# Shaping a nanobody interface against an Initiator Rep protein

The target was an Initiator Rep protein domain-containing protein from Campylobacterota, and the sequence used may represent a single domain. Its binding site combined an acidic loop bearing a phenylalanine with neighbouring strands and helices.

Target sequence: MISNEIKKQRLMSEPLSENALKLARGLYNTYITYDDFDMNIKFTTFFKLLNLHPCTDSIRDIRNLLEELNEPLAVKNFEFQGKTHQLKFIQFCNYEIGEETIQVRLSPEYLHAHDKYMLDTFLNS

Starting nanobody (VHH) sequence: QLQLVESGGGLVQAGGSMRLSCAASRNVGGIEMGWHRQAPGKQRELVAKILLDKWKYADSVKGRFTISRDNTKNTVYLQMNSLKVEDTAVYYCAAFEHNENRDYWGQGTQVTVSS

Predicted starting complex, target first:
């Protein structure tokens, strides 16, 4: 009966931009080797990751991408902590920009989605 | 919505060991859990924190304390070894829900280390 129809995880919001996704992947790669889950990341790391020239315009671009990752995305049928959530709002990170570094904390939902190969939902573009 | 119940505190001699437990009312596998302590006349300070597969310790307890969790029991532990008199404090279990910007605290448990 219901086994013939698999509940699919679906993004109900606009998909992430290419550069926001590139940033998200880079932040995950930083996370897996970082000695804390509250990360304090230098601007130079962001410039390298996004292939940006170190200038004020690039910092603004980074801020806009971080804000895109901070905005909650509505996802249907999201599996998290042993449950399938009919509708869940997911942020990828919180951030705070300092003078030469950016504090970043990746959300448990994003870390789970990355670990379980669920990111295709957010790429749908 | 999230309730934390601490146990395991008490009196112990310097050099001894003690394990604190924090039982959560629901699954906390994706929630930041931690132990904080407050000694008399001092500010509350982080002792240890854990989120998913990462943890962090205060420098003063590294190598002596171990934070762990058992998600099947919704419980977080603090194993305290080689206890010192300066470890005497009220120890609080804490949880921080990322998406709801909410902090949850236990009532605290007294740990007293005698010389």

Residues are numbered sequentially along each chain, without an antibody numbering scheme. All structures and binding effects here were computed, and only experiments could confirm them.

In the starting model, the binder's CDR2 lay against the acidic loop: K49 formed salt bridges with target D36 and D38, while K49, L51 and K54 gathered around target F37. In CDR1, E32 paired with target R105, and in CDR3, H98 rested on the surface around target N94 and P108. Each design below was made by substituting binder residues in the best design so far, and was compared with it.

## CDR2 and its neighbours around target F37

The first design carried I50L, at an isoleucine that only grazed target F37. It ranked worse, and the model found no reliable pose for it. With so little direct contact at stake, the β-branched isoleucine may have mattered for the shape of CDR2.

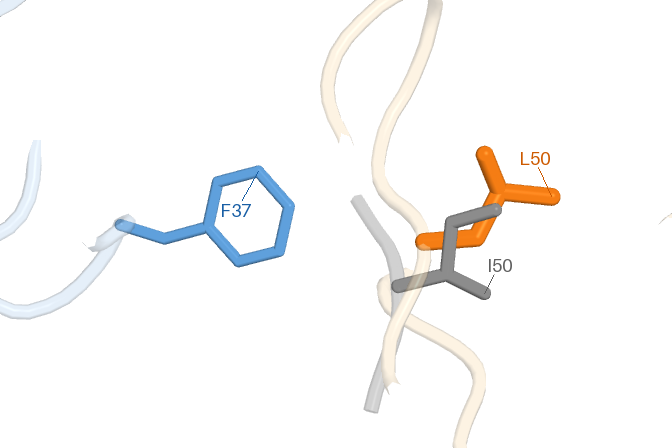
Binder substitution I50L near target F37, with the old side chain in gray, the new one in orange and the target in blue. In every panel, a dashed line is a polar contact in that particular model; some don't hold up in repeat predictions, and the text doesn't count them.

K49Y+L51I replaced the lysine that bridged to target D36 and D38, along with a leucine that shared its contact with target F37. This design was predicted to bind worse and could not be placed with confidence. Lost charge pairing or altered packing could have been responsible, but the two substitutions were not separated.

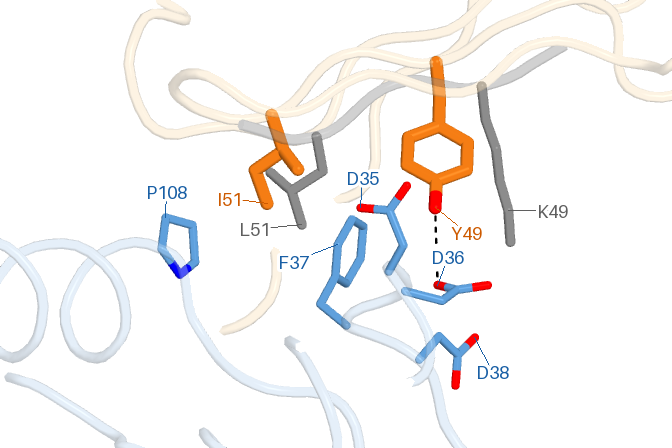
K49Y+L51I beside target D36, F37, D38 and P108.

L51F changed only the leucine lying against target F37. By the model, the result was less likely to bind. No dependable pose emerged, suggesting that a rigid ring did not fit the space leucine had occupied.

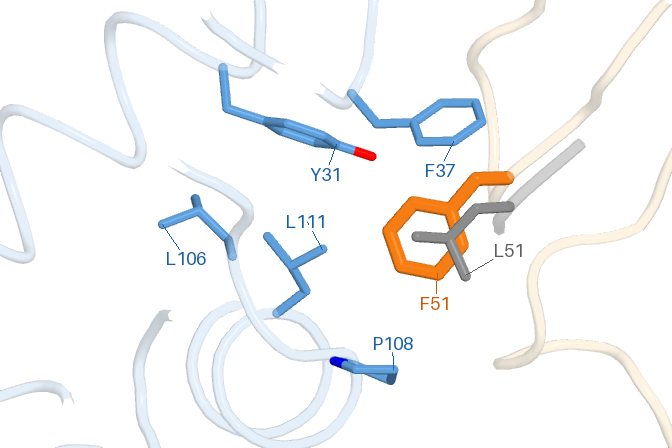
L51F among target Y31, F37, P108 and L111.

In G30F+K54L, the glycine had lightly brushed target F80, Q81 and P108. The lysine had hydrogen-bonded to the backbone of target Y31 and Y34 and leaned on Y31 and F37. The design ranked worse, with its placement uncertain. Leucine's side chain cannot donate hydrogen bonds, a plausible cost, although the added phenylalanine may also have contributed.

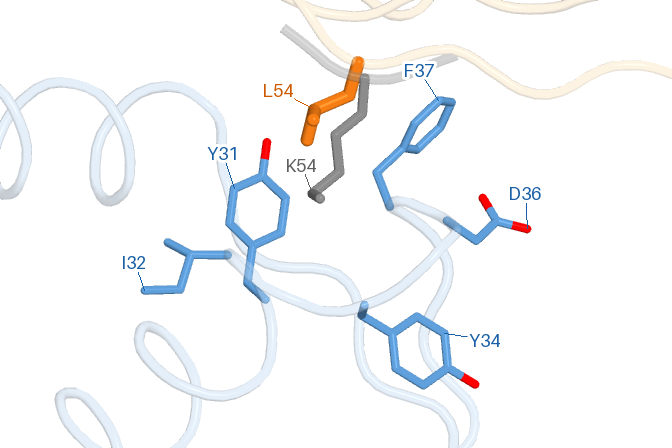
K54L, laid onto the earlier design's pose, with target Y31, Y34, D36 and F37.

G30Y+K49L altered the same glycine and the lysine paired with target D36 and D38. Predicted binding was about the same. In a shifted pose, binder Y30 lay against target F80, Q81, P108 and H112, hydrogen-bonding to the histidine. Binder L49 kept only the contact with target F37, while binder K56 took up a salt bridge to target D36. Gains and losses may have cancelled, and neither substitution was kept.

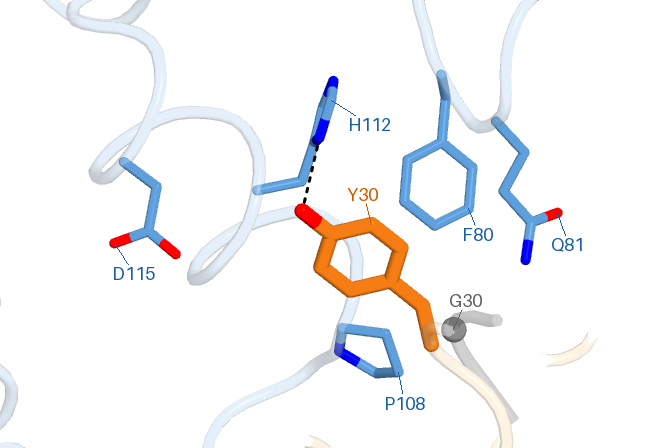
G30Y with target F80, Q81, P108 and H112.

D53I replaced an aspartate that scarcely reached target Y31. The ranking hardly moved, and the substitution was set aside. The isoleucine merely skimmed target D115, so it probably buried little surface. Target D38 lost both its salt bridge to binder K49 and its unfavourable closeness to binder E32.

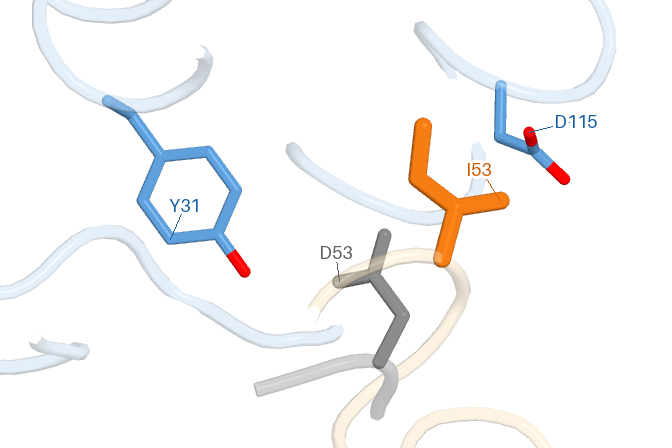
D53I with target Y31 and D115.

L51Y placed a tyrosine where leucine had met target F37. The design was predicted to bind worse and gave no trustworthy pose. As with phenylalanine, the ring was probably too bulky. The starting sequence remained the best design so far.

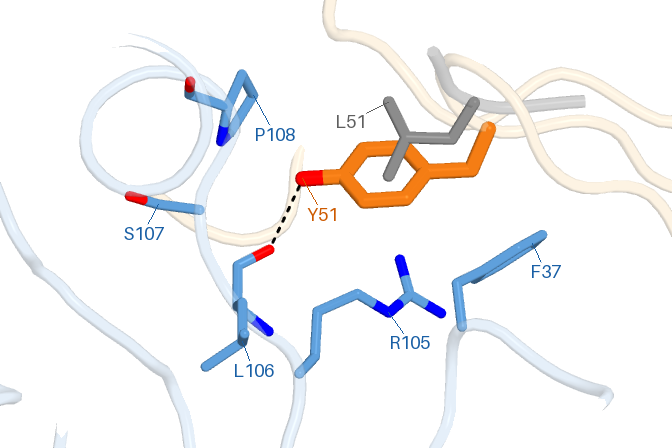
L51Y near target F37, R105 and P108.

## CDR3, CDR1 and the target's strands

H98F+N101E changed a histidine that touched target N94, R105, S107 and P108, and an asparagine with no stable target contact. The pair ranked better and was carried forward. Binder F98 kept the histidine's partners and added target Q91, C93 and L106, while binder E101 made no lasting contact. Hydrogen bonds also formed from binder N99 to target Q91 and N94, and from the binder's G29 backbone to target Q81. The broader packing suggested a good fit for a hydrophobic ring, though this design alone could not divide the credit.

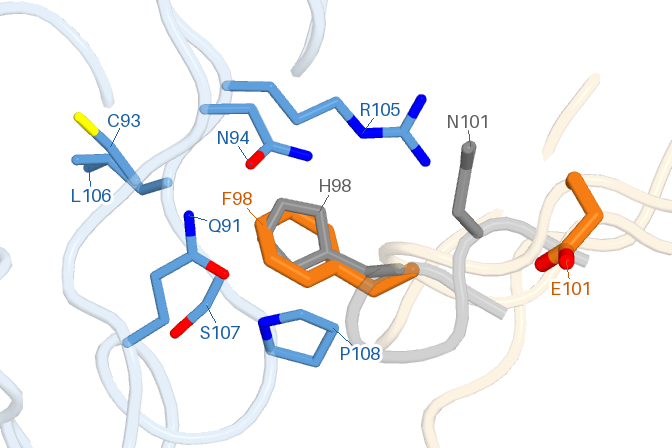
H98F+N101E with target Q91, C93, N94 and R105 through P108.

I31Q+L51I combined changes at an isoleucine just within reach of target Q81 and at the leucine on target F37. By the model, this design was far less likely to bind, and its pose was unresolved. A polar glutamine may have unsettled CDR1, or β-branching at position 51 may have spoiled the packing; neither was tested alone.

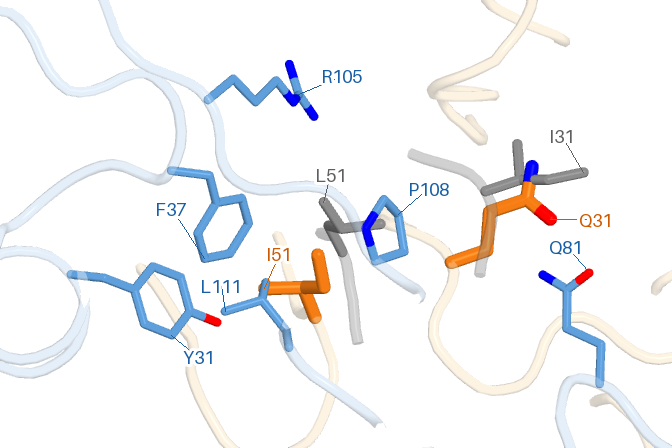
I31Q+L51I with target F37, Q81, P108 and L111.

E32W replaced a glutamate that touched target F37 and paired with R105, but also sat near the like charge of target D38. It ranked worse. Tryptophan retained the F37 contact without the salt bridge, and CDR2 contacts rearranged, with binder L52 leaving target L111. The charge pair was probably worth more than relief from the nearby repulsion.

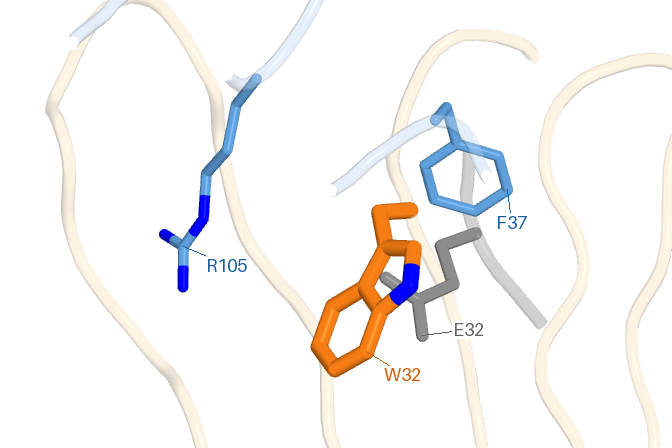
E32W beside target F37 and R105.

F98S exchanged the ring spanning target Q91, C93, N94 and R105 through P108 for a small polar group. Predicted binding was worse. Serine made no consistent target contact, and binder N99 lost its hydrogen bonds to target Q91 and N94. The ring had apparently helped hold the neighbouring part of CDR3 in place.

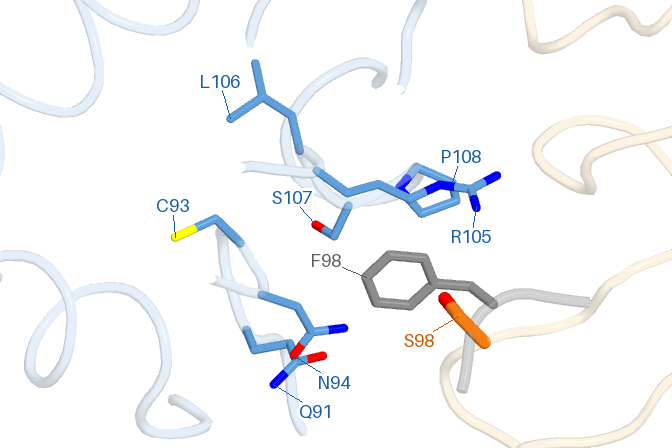
F98S facing target Q91, N94, R105 and P108.

F98L offered the same target patch an aliphatic side chain in place of the ring. The design ranked far worse, with no credible pose. Hydrophobicity alone seemed insufficient, perhaps because leucine lacks a broad, flat face.

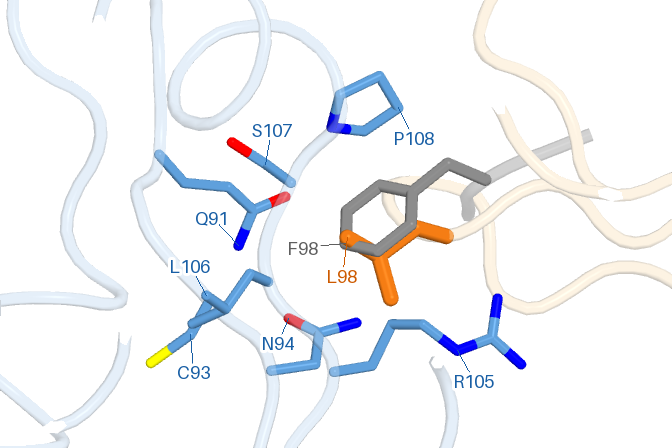
F98L facing target C93, N94, L106 and P108.

F96Y added a hydroxyl to a phenylalanine that had no persistent contact with the target. It was predicted to bind better and became the best design so far. Binder Y96 settled against target R105, and binder E101 gained a hydrogen bond to target N94. Closer engagement of CDR3 probably outweighed the losses elsewhere, which included the salt bridge from binder K49 to target D38.

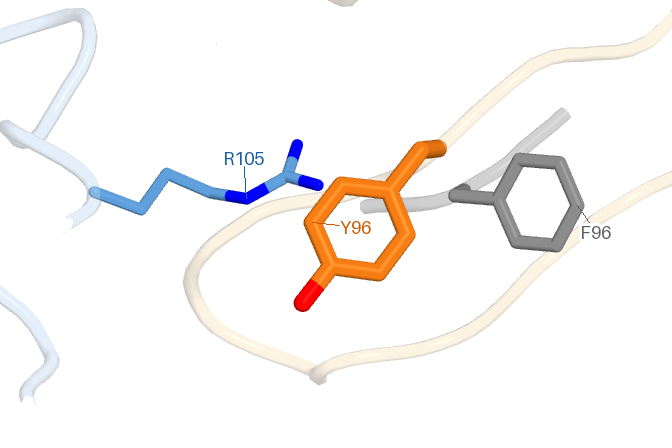
F96Y next to target R105.

## The backbone along the acidic loop

K56R changed a lysine that, by this stage, lay on target D36 and held target D35 through a salt bridge and a backbone hydrogen bond. The design was more likely to bind, by the model, and the substitution was retained. Arginine stretched across target D35, D36 and F37 and hydrogen-bonded to the backbone of target Y31 and Y34, taking over that role from binder K54. Its flat guanidinium group, with several hydrogen-bond donors, probably allowed it to pack against the loop and engage the backbone at once.

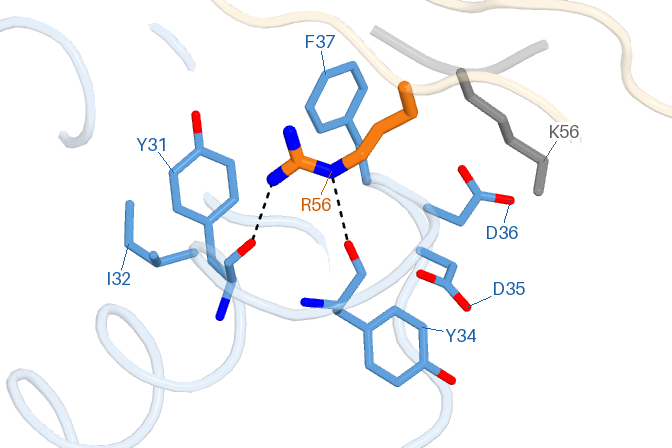
K56R with target Y31, Y34, D35, D36 and F37.

## The surface around target N94 and P108

F98H restored histidine where phenylalanine covered target Q91, C93, N94 and L106 through P108, with its backbone hydrogen-bonded to N94. The design ranked far worse and had no reliable pose. Because binder E101 stayed in place, this comparison isolated the value of F98 in this background. The patch appeared to prefer the larger, less polar ring, although the contacts did not explain why histidine had supported a pose at the start.

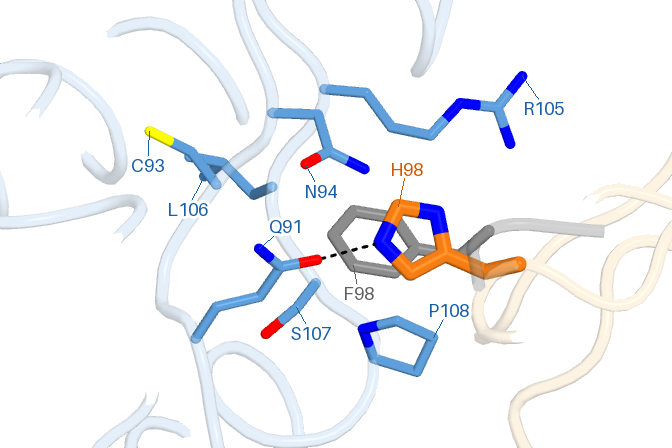
F98H with target Q91, C93, N94 and P108.

F98T put a short, β-branched residue in place of the ring on that same patch. Predicted binding was far worse, and the model could not settle on a complex. Threonine was presumably too small and polar to cover the surface.

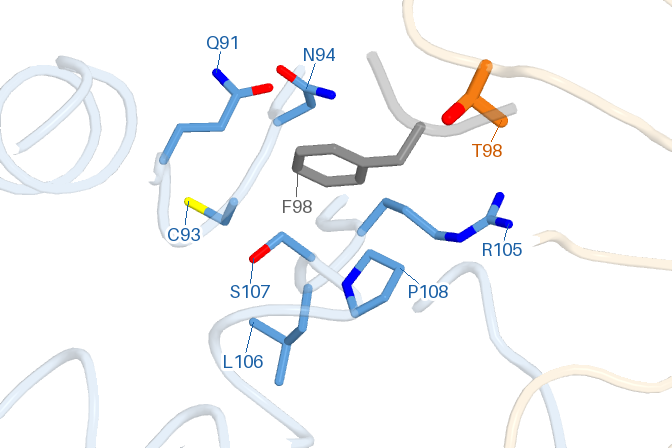
F98T with target N94, L106, S107 and P108.

E32Y+Y96W altered two partners of target R105. The glutamate formed a salt bridge with it and touched target F37, while the tyrosine rested on it and hydrogen-bonded to target N94. The design was far less likely to bind, by the model, and yielded no convincing pose. Lost polar interactions and crowding were both plausible causes, and neither substitution could be singled out.

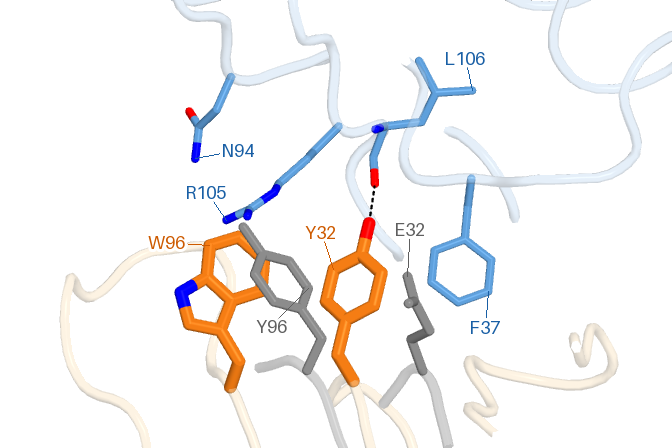
E32Y+Y96W around target F37, N94 and R105.

E101F replaced a glutamate that now lay against target N94. It ranked worse. Phenylalanine also touched N94, while binder L52 lost contact with target L111. The local contacts offered no clear explanation.

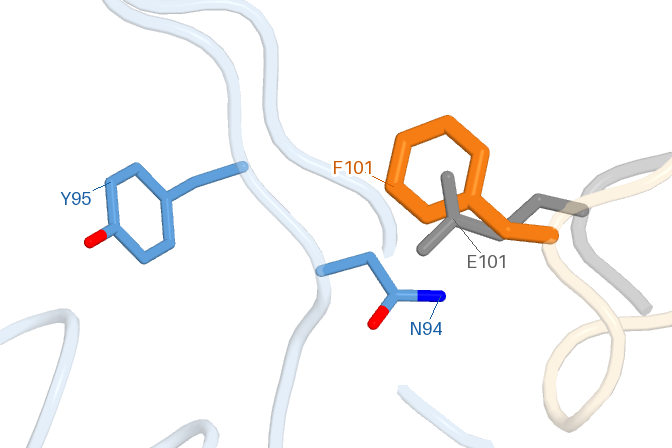
E101F beside target N94 and Y95.

L52T changed a leucine nestled among target F80, P108, L111 and H112. The design was predicted to bind far worse, and no well-defined pose was found. A shorter, polar side chain probably left this largely hydrophobic patch poorly covered.

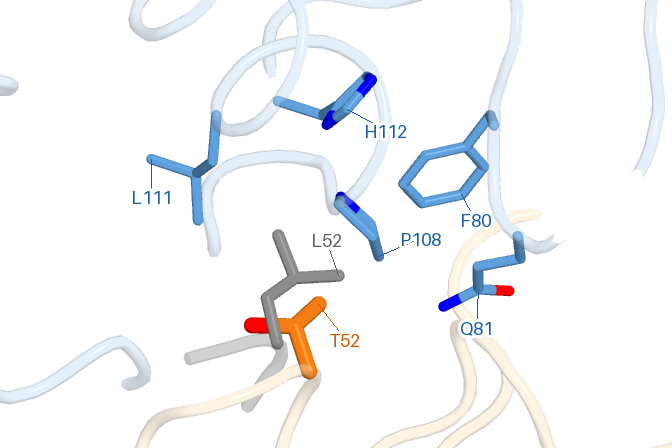
L52T among target F80, P108, L111 and H112.

## The interface as a whole

The best design overall carried K56R+F96Y+H98F+N101E. It ranked far better than the start, and its interface was predicted with confidence.

Final sequence: QLQLVESGGGLVQAGGSMRLSCAASRNVGGIEMGWHRQAPGKQRELVAKILLDKWRYADSVKGRFTISRDNTKNTVYLQMNSLKVEDTAVYYCAAYEFNEERDYWGQGTQVTVSS

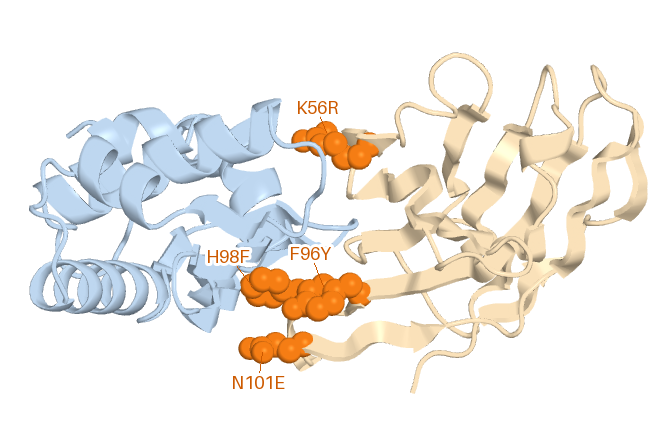
The whole final complex, with the target in pale blue, the binder in pale orange and the side chains that differ from the start as orange spheres.

For packing, the predictions favoured phenylalanine at binder position 98, spread over the target's strands, and leucines at 51 and 52, against target F37 and the patch around target L111. For polar interactions, they favoured arginine at binder position 56 along the acidic loop, glutamate at 32 opposite target R105, and tyrosine at 96 against target R105 and N94. Binder K49 and K54 complemented target D36 and D115, although K49 could be replaced by leucine without predicted loss when G30Y accompanied it.

The changes to avoid, by these predictions, were smaller or more polar residues at binder position 98, aromatic rings at 51, threonine at 52, tryptophan at 32, phenylalanine at 101 and even the conservative leucine at 50. Added hydrophobic bulk was no general route to better predicted binding: each side chain had to suit the shape and polarity of the surface it faced.